# Antibody Fv changes at the surface of an IrrE N-terminal-like domain

The target is an IrrE N-terminal-like domain-containing protein from Eubacteriales. Its site consists of two loops, a short piece of strand and the neighboring helices.

Target sequence: MNIPEIVRIGGVKYEVRYEEGLNNGTSLAYGHIDYDKTMIRLAPGLQSKQGECKTLLHEILHGVSKHFDLEIENDENTIDALARGLYMVIVDNPEMFGVVPQL

The binder is a 236-residue antibody Fv, with this starting sequence: VH: QVQLQESGPGLVKPSETLSVTCTVSGGSDGGRPEAWGWIRQPPGKGLEWIGSIFTGGATLYNPSLKSRVTISVDTSKNQFSLKLSSVTAADTAVYYCARVKLHEDRPGQTVTPLSFDHWGQGTLVTVSS VL: DIQMTQSPSTLSASVGDSVTITCRASQSVDIYVAWYQQKPGKAPKLLIYKTSTLQSGVPSRFSGSGSGTEFTLTISSLQPDDFATYYCQQFWNLAFTFGQGTKLEIK

Modelled complex:
């Protein structure tokens, strides 16, 4: 799974950027979604590429949950478990998720 | 069960670069981020943190050493390395590698380095003419 | 740069005693303090993290408390195996700092 420059969520374009120094002075952030600026920020170098993909799915699930006013948007445990689970479903079933050969 | 083992030169001349490598075994299942650190201890003295590195290559350095320190990771060999440049006798120490204990304050969102929960046995590096 | 100052530097006690080691931070570090035990010729061993949480496999006679700038490690009912040097450690503002150590000796 590749990290795109843009992700569309509910018809809204979110810019995906790597941002160094995502932190609050002590805790480091893997990622963050900014609804006002329509931006997803990812921290470089804290985790493997696989981990960054899971973090992107985590932020996308926040975006989807926000778009539909779902209560799980405030439940980090549920969002993270869904992100990790969906990542595995996607990588284990590539043909289902639009991995189409181009000639 | 994680295990760490340092490999170093034993003796380094003043003004040269000290290089130590840590080999990690019994390690990660790849699901959560990992980080590793370098800590040194001059003979008969206390512990000094040198720096830490995350799996993806991000680093945190002790500000007092930052200008002389480079830490790198080689995931294909399960190794991470310390280079300390322009050494003097003050850099004589036992060099330890250790795993950073990380706490996810917000699952999947934030992580805090807390402590060092697994240590190598250490390798003495002496800086001498 | 946050400094951690331990007291006392050396502590003498007998088997069965209870002892307390104090660590003071130069500014608040909230609860982000850990404690280590180190025996001669060995690597340090993590005892406590986040001020009061015992590391797996550490006896319950070890306990930690404090917040902000002042932290304590208490060892109740000292055992012969507890004679060692103890270090506190903080993590704040993306940096680790250790205290200078406290040597616990048998009377």
């Amino acid at each position: 799974m590749n990290i795109p420059e843009i992700v569309r969520i509910g018809g809204v374009k979110y810019e995906v950027r790597y941002e160094e120094g995502l932190n609050n002075g002590t805790s480091l952030a893997y990622g963050h979604i900014d609804y006002d600026k329509t931006m997803i920020r990812l921290a470089p170098g804290l985790q493997s590429k696989q981990g960054e993909c899971k973090t992107l799915l985590h932020e996308i699930l926040h975006g989807v949950s926000k778009h539909f006013d779902l209560e799980i948007e405030n439940d980090e445990n549920t969002i993270d478990a869904l992100a990790r689970g969906l990542y595995m479903v996607i990588v284990d079933n590539p043909e289902m998720f639009g991995v189409v050969p181009q000639l | 069960q994680v295990q760490l083992q340092e490999s170093g030169p034993g003796l380094v001349k003043p003004s040269e670069t000290l290089s130590v490598t840590c080999t990690v075994s019994g390690g990660s299942d790849g699901g959560r981020p990992e980080a590793w650190g370098w800590i040194r201890q001059p003979p008969g003295k206390g512990l000094e943190w040198i720096g830490s590195i995350f799996t993806g290559g991000a680093t945190l350095y002790n500000p007092s050493l930052k200008s002389r320190v480079t830490i790198s990771v080689d995931t294909s060999k399960n190794q991470f390395s310390l280079k300390l440049s322009s050494v003097t006798a003050a850099d004589t120490a036992v060099y330890y590698c250790a795993r950073v204990k990380l706490h996810e304050d917000r699952p999947g969102q934030t992580v805090t380095p807390l402590s060092f929960d697994h240590w190598g046995q250490g390798t003495l590096v002496t800086v001498s003419s | 740069d946050i400094q951690m100052t331990q007291s006392p530097s050396t502590l003498s006690a007998s088997v069965g005693d209870s002892v307390t080691i104090t660590c003071r931070a130069s500014q608040s570090v909230d609860i982000y303090v850990a404690w280590y035990q180190q025996k001669p010729g060995k690597a340090p061993k993590l005892l406590i993290y986040k001020t009061s949480t015992l590391q797996s496999g550490v006896p319950s006679r070890f306990s930690g408390s404090g917040s902000g700038t002042e932290f304590t490690l208490t060892i109740s009912s000292l055992q012969p195996d507890d004679f060692a040097t103890y270090y506190c450690q903080q993590f704040w503002n993306l940096a680790f700092t250790f205290g200078q150590g406290t040597k616990l000796e048998i009377k």

Numbering runs sequentially along each chain and follows no antibody scheme. Binder residues are labeled heavy-chain or light-chain. At the start, the light chain meets the target loop spanning Asn23 to Tyr30, heavy-chain CDR-H2 meets the loop around target Gly45, and CDR-H3 runs along the first loop toward the helices. All structures are models, and every binding outcome is a prediction drawn from them, not a measurement. Each candidate is built on, and compared with, the best design so far, called the working design.

Candidate 1 combines heavy-chain Arg32→Asn, heavy-chain Gly57→Ser and light-chain Tyr32→Ser. The arginine lies near the like-charged target Arg84, the glycine makes a backbone hydrogen bond with target Gly45, and the tyrosine rests on target Thr26. Together, the changes are predicted to favor binding, and they are carried forward. Neither new residue at position 32 holds a steady contact, and heavy-chain Ser57 only grazes target Gly45, while light-chain Leu94 gains packing on target Asn23. Relief of charge repulsion is a plausible reason, although no change is tested alone.

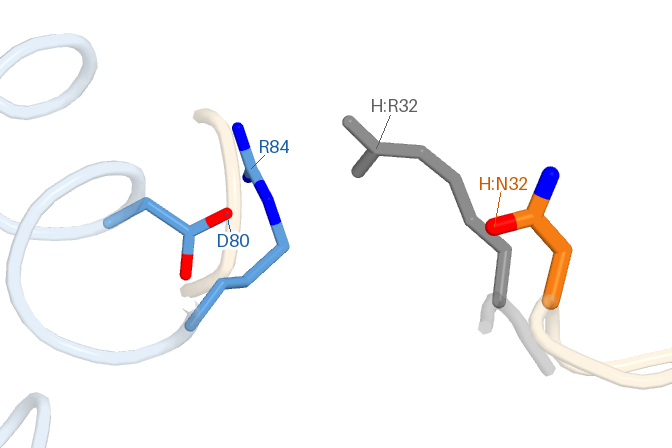
Heavy-chain Arg32→Asn with target Asp80 and Arg84; in the close-ups, the old side chain is gray, the new one orange and the target's residues blue. Each close-up shows one of several predicted models, with close polar atoms joined by dashes; a bond that most other predictions lack is treated as absent in the text.

Candidate 2 makes light-chain Leu94→Asn in CDR-L3, where the leucine packs against target Asn23. With this change, predicted affinity falls, and the working design stands. The asparagine touches the same residue, so the contacts do not explain the loss. A polar amide may be costlier to bury against this loop than leucine.

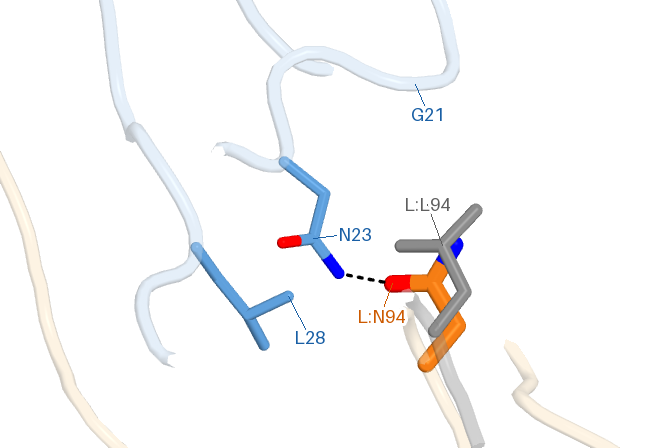
Light-chain Leu94→Asn with target Gly21, Asn23 and Leu28.

Candidate 3 pairs light-chain Phe91→Ser with light-chain Leu94→Gln. The phenylalanine brushes target Gly25 and Thr26, and the leucine lies on target Asn23. Given these changes, the model expects diminished binding, and neither is kept. The serine has no steady contact, while the glutamine hydrogen-bonds to the backbone of target Thr26 and packs on target Leu28. The new bond may not repay the loss of two hydrophobic side chains.

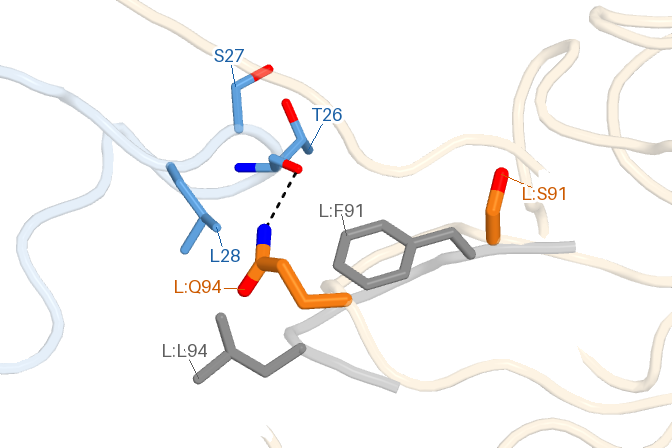
Light-chain Leu94→Gln and Phe91→Ser with target Thr26, Ser27 and Leu28, the old binder laid onto the new pose.

Candidate 4 introduces heavy-chain Gln109→Trp and light-chain Asp30→His. The glutamine, in CDR-H3, pairs its backbone with target Tyr30, hydrogen-bonds to target His58 and Glu59, and packs on target His58 and Glu76. The aspartate only skims target Thr26. The pair greatly weakens predicted affinity and is dropped. The tryptophan keeps the bonds to target Tyr30 and His58 and spreads over target Lys54, Thr55 and Asp80, but loses Glu59 and Glu76. The histidine makes no steady contact. A bulky ring probably suits this polar patch poorly, though the light-chain change may contribute.

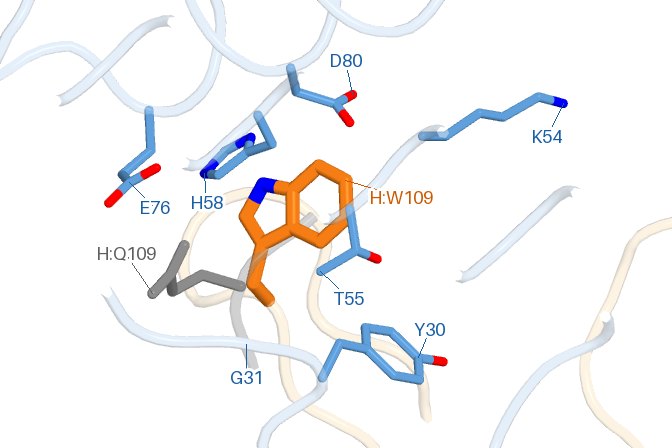
Heavy-chain Gln109→Trp with target Tyr30, Lys54, Thr55, His58, Glu76 and Asp80.

Candidate 5 carries heavy-chain Gly56→Asn, heavy-chain Val111→Ile and light-chain Leu94→Ile. The glycine makes a backbone bond with target Gly45, the valine makes one with target Leu28 while packing on Tyr30, and the leucine touches target Asn23. This variant is predicted to bind far less strongly than the working design and is set aside. The model cannot place it on the target with confidence, so there are no reliable new contacts and no single change can be blamed.

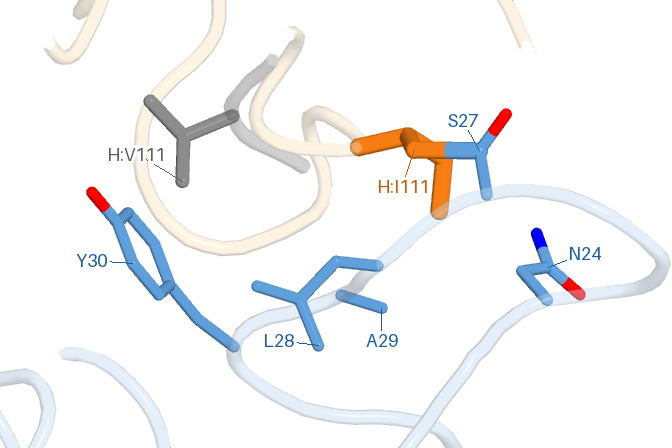
Heavy-chain Val111→Ile with target Asn24, Ser27, Leu28, Ala29 and Tyr30.

Candidate 6 combines heavy-chain Ser57→Gly, a reversion, with heavy-chain Pro113→Leu. The serine is in marginal contact with target Gly45, and the proline packs on target Leu28. These changes favor binding in the model, and both enter the working design. The glycine recovers its backbone bond with target Gly45. The leucine only grazes target Leu28, and heavy-chain Thr112 loses its bond to target Ser27. Glycine's backbone freedom may help CDR-H2 meet the target, but its effect cannot be separated from that of removing the proline.

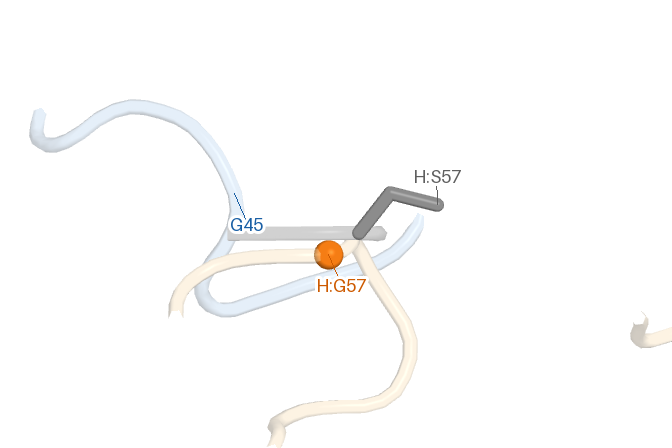
Heavy-chain Ser57→Gly with target Gly45.

Candidate 7 makes three heavy-chain changes in CDR-H3: Arg106→Lys, Gln109→Tyr and Thr110→Arg. The arginine forms a salt bridge with target Glu76, the glutamine bonds to target Tyr30, Gly31, His58 and Glu59, and the threonine packs on target Ala29. With all three, computed affinity falls sharply, and none is retained. The lysine loses the salt bridge, and the new arginine lies on target Ser27 and Ala29. The tyrosine keeps the backbone bond to target Tyr30 and gains a bond to Asp80, but gives up the glutamine's other hydrogen bonds. As in candidate 4, a ring at this position disrupts a polar network, which likely accounts for part of the loss.

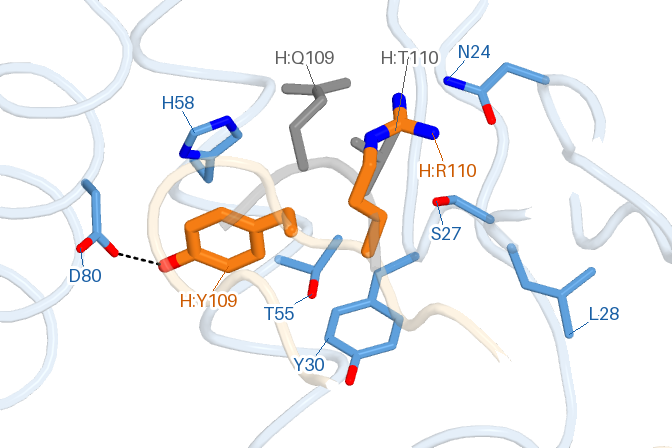
Heavy-chain Gln109→Tyr and Thr110→Arg with target Ser27, Tyr30, Thr55, His58 and Asp80.

Candidate 8 makes heavy-chain Ala58→Gly in CDR-H2. The alanine both packs on target Gly45 and forms a backbone bond with it. The model expects greatly diminished binding, so alanine stays. The glycine keeps the bond but loses the packing, and several CDR-H3 contacts shift. The methyl group probably fills a small space against the target loop and may also steady the binder's backbone.

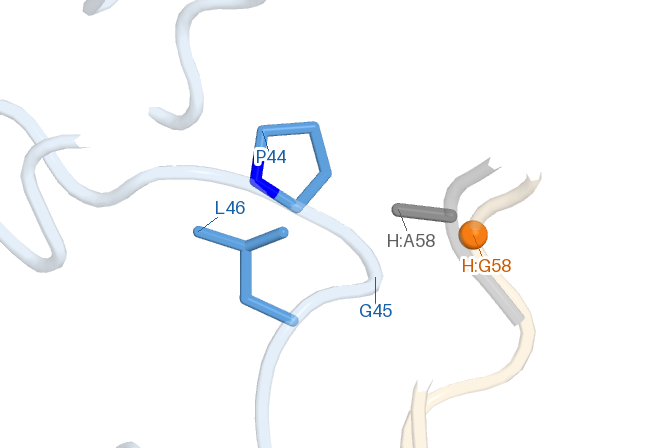
Heavy-chain Ala58→Gly with target Pro44, Gly45 and Leu46.

Candidate 9 pairs heavy-chain Asn32→Arg, another reversion, with light-chain Trp92→Ser. The asparagine lightly touches target Gln47, Ser48 and Gly51, and the tryptophan packs on target Thr26. The pair weakens predicted affinity and is not kept. The arginine again sits near target Arg84, and the serine only brushes target Gly25. Renewed repulsion would fit candidate 1, but the loss of aromatic packing could matter as much.

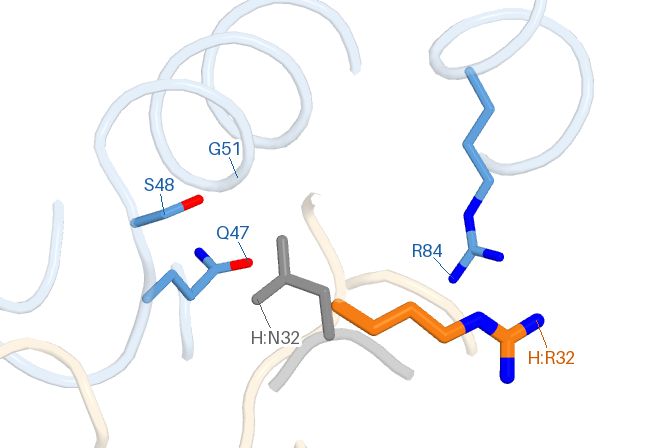
Heavy-chain Asn32→Arg with target Gln47, Ser48, Gly51 and Arg84.

Candidate 10 makes heavy-chain Gly56→Arg, where the glycine now has only slight contact with target Gly45 and Gln47. The variant is predicted to bind more strongly and becomes the working design. The arginine packs along target Gly45, Leu46, Gln47 and Ser48. Heavy-chain Gln109 gains contacts with target Tyr30 and Thr55, although heavy-chain Gly57 loses its backbone bond. No salt bridge appears, so the benefit probably comes from a long, flexible side chain covering more of the loop.

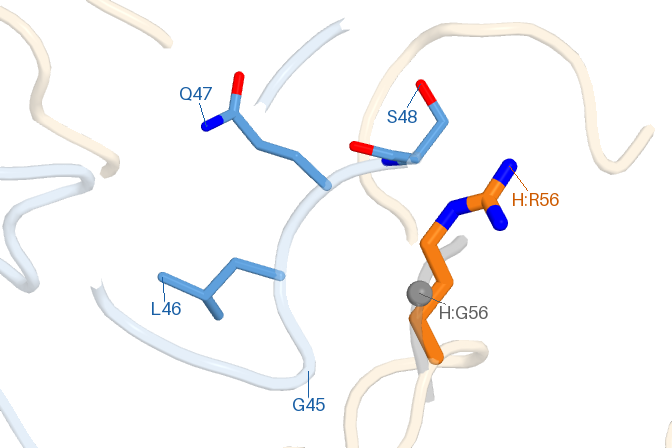
Heavy-chain Gly56→Arg with target Gly45, Leu46, Gln47 and Ser48.

Candidate 11 combines heavy-chain Arg56→His, heavy-chain Pro107→His and light-chain Leu94→Tyr. The arginine covers target Gly45 to Ser48, the proline packs on target Glu76 and Asn77, and the leucine now contacts target Asn23 and Gly25 to Leu28. The combination strongly disfavors binding in the model and is dropped. Heavy-chain His56 no longer reaches target Leu46, and heavy-chain His107 loses target Glu76. The tyrosine gains hydrogen bonds to the backbone of target Asn23, Asn24, Gly25 and Ser27. Any benefit from these may be outweighed by the lost packing and the removal of a loop-stiffening proline.

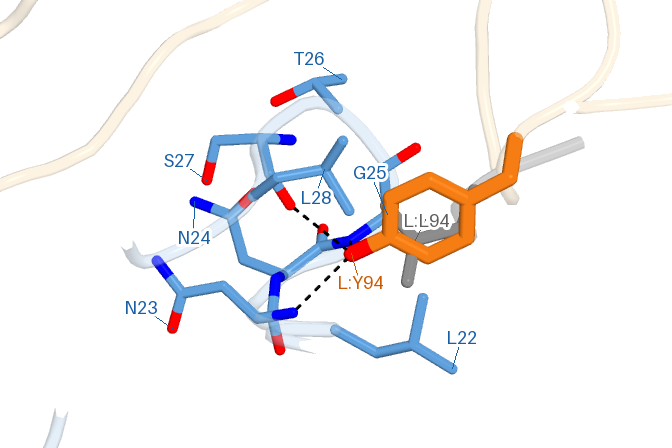
Light-chain Leu94→Tyr with the target segment from Leu22 to Leu28.

Candidate 12 makes heavy-chain Val111→Phe. The valine forms a backbone bond with target Leu28 and packs on target Leu28 and Tyr30. With phenylalanine here, predicted affinity falls, and valine stays. The ring keeps those contacts and reaches target Leu46, but packing is lost between heavy-chain Leu60 and target Leu28, heavy-chain Glu104 and target Tyr30, and heavy-chain Pro107 and target Glu76. Despite some gains elsewhere, the larger side chain appears to displace its neighbors.

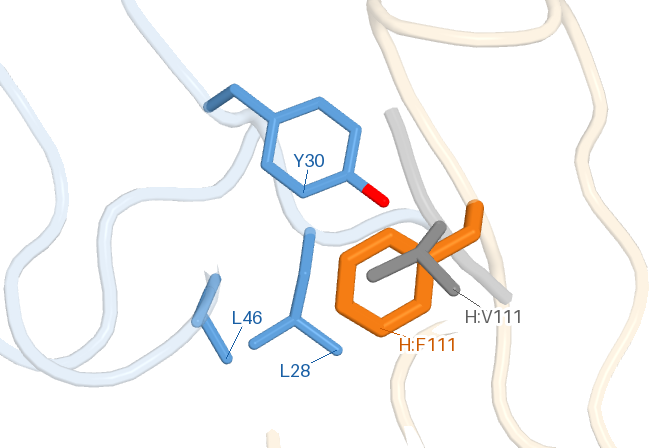
Heavy-chain Val111→Phe with target Leu28, Tyr30 and Leu46.

Candidate 13 makes heavy-chain Thr110→Ile, where the threonine rests on target Ser27. The model expects essentially unaltered binding, and the working design keeps threonine. The isoleucine extends its packing to target Leu28 and Ala29. Neither the hydroxyl nor this extra contact seems to count for much.

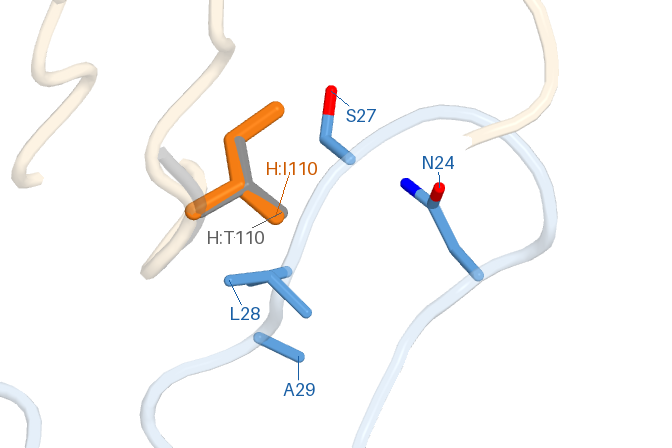
Heavy-chain Thr110→Ile with target Asn24, Ser27, Leu28 and Ala29.

Candidate 14 makes light-chain Trp92→Tyr, where the tryptophan lies against target Thr26. This leaves predicted affinity about as it is, and the change is not adopted. The tyrosine packs on the same residue, suggesting that either ring provides the surface that serine lacked in candidate 9.

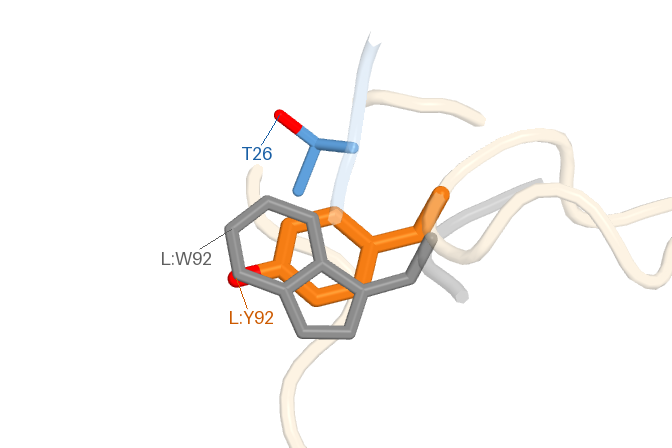
Light-chain Trp92→Tyr with target Thr26.

Candidate 15 pairs heavy-chain Thr110→Met with heavy-chain Val111→Met. The threonine touches target Ser27, and the valine packs on target Leu28 and Tyr30. The variant is predicted to bind less strongly, so the working design stands. Heavy-chain Met110 adds contacts with target Asn24 and Ala29, while heavy-chain Met111 keeps the backbone bond to target Leu28 but no longer packs on it. Candidates 12 and 13 make position 111 the likelier cause, though this pair does not isolate it.

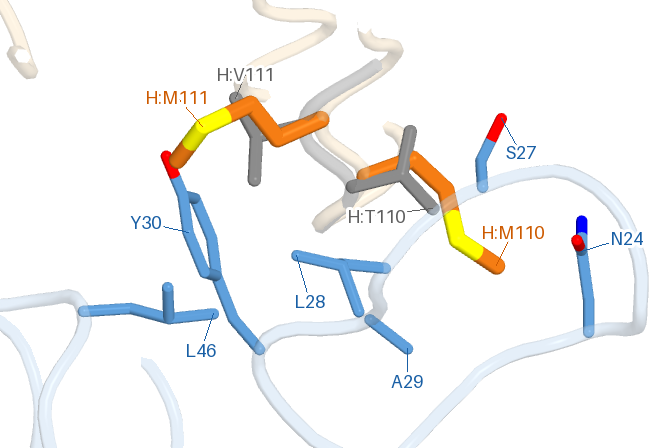
Heavy-chain Thr110→Met and Val111→Met with target Asn24, Ser27, Leu28, Ala29, Tyr30 and Leu46.

The best design overall is candidate 10, which has a confidently modeled interface and is predicted to bind far better than the start. It carries heavy-chain Arg32→Asn, Gly56→Arg and Pro113→Leu, together with light-chain Tyr32→Ser.

Final sequence: VH: QVQLQESGPGLVKPSETLSVTCTVSGGSDGGNPEAWGWIRQPPGKGLEWIGSIFTRGATLYNPSLKSRVTISVDTSKNQFSLKLSSVTAADTAVYYCARVKLHEDRPGQTVTLLSFDHWGQGTLVTVSS VL: DIQMTQSPSTLSASVGDSVTITCRASQSVDISVAWYQQKPGKAPKLLIYKTSTLQSGVPSRFSGSGSGTEFTLTISSLQPDDFATYYCQQFWNLAFTFGQGTKLEIK

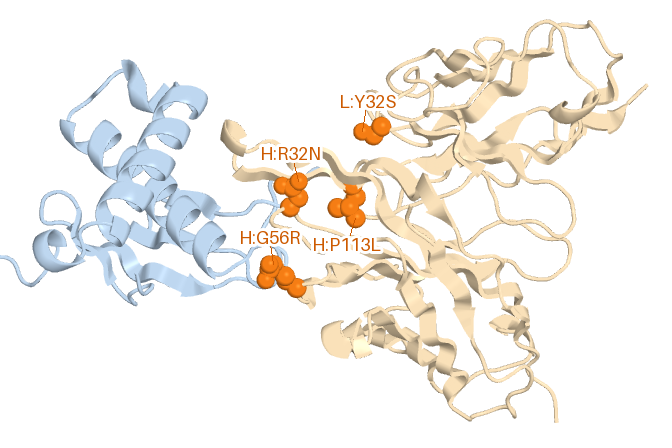
The whole final complex, with the target pale blue, the binder pale orange and the side chains that differ from the start as orange spheres.

The predictions favor a binder that pairs with the exposed backbone of both target loops and fits closely around them. Heavy-chain Gln109 and Val111 bond to the backbone of target Tyr30 and Leu28, and heavy-chain Ala58 to that of target Gly45. Single changes support a methyl group at heavy-chain 58, a long arginine at heavy-chain 56, a compact hydrophobic residue at heavy-chain 111 and leucine over asparagine at light-chain 94. Light-chain 92 accepts tryptophan or tyrosine against target Thr26, and heavy-chain 110 accepts threonine or isoleucine.

Less directly, from combined changes, the predictions favor a slim, polar glutamine at heavy-chain 109 and an uncharged residue at heavy-chain 32. They argue against bulky rings at heavy-chain 109 or 111, glycine at heavy-chain 58 and positive charge near target Arg84. Extra contacts at one position are no guarantee of better predicted binding, especially when they cost contacts nearby.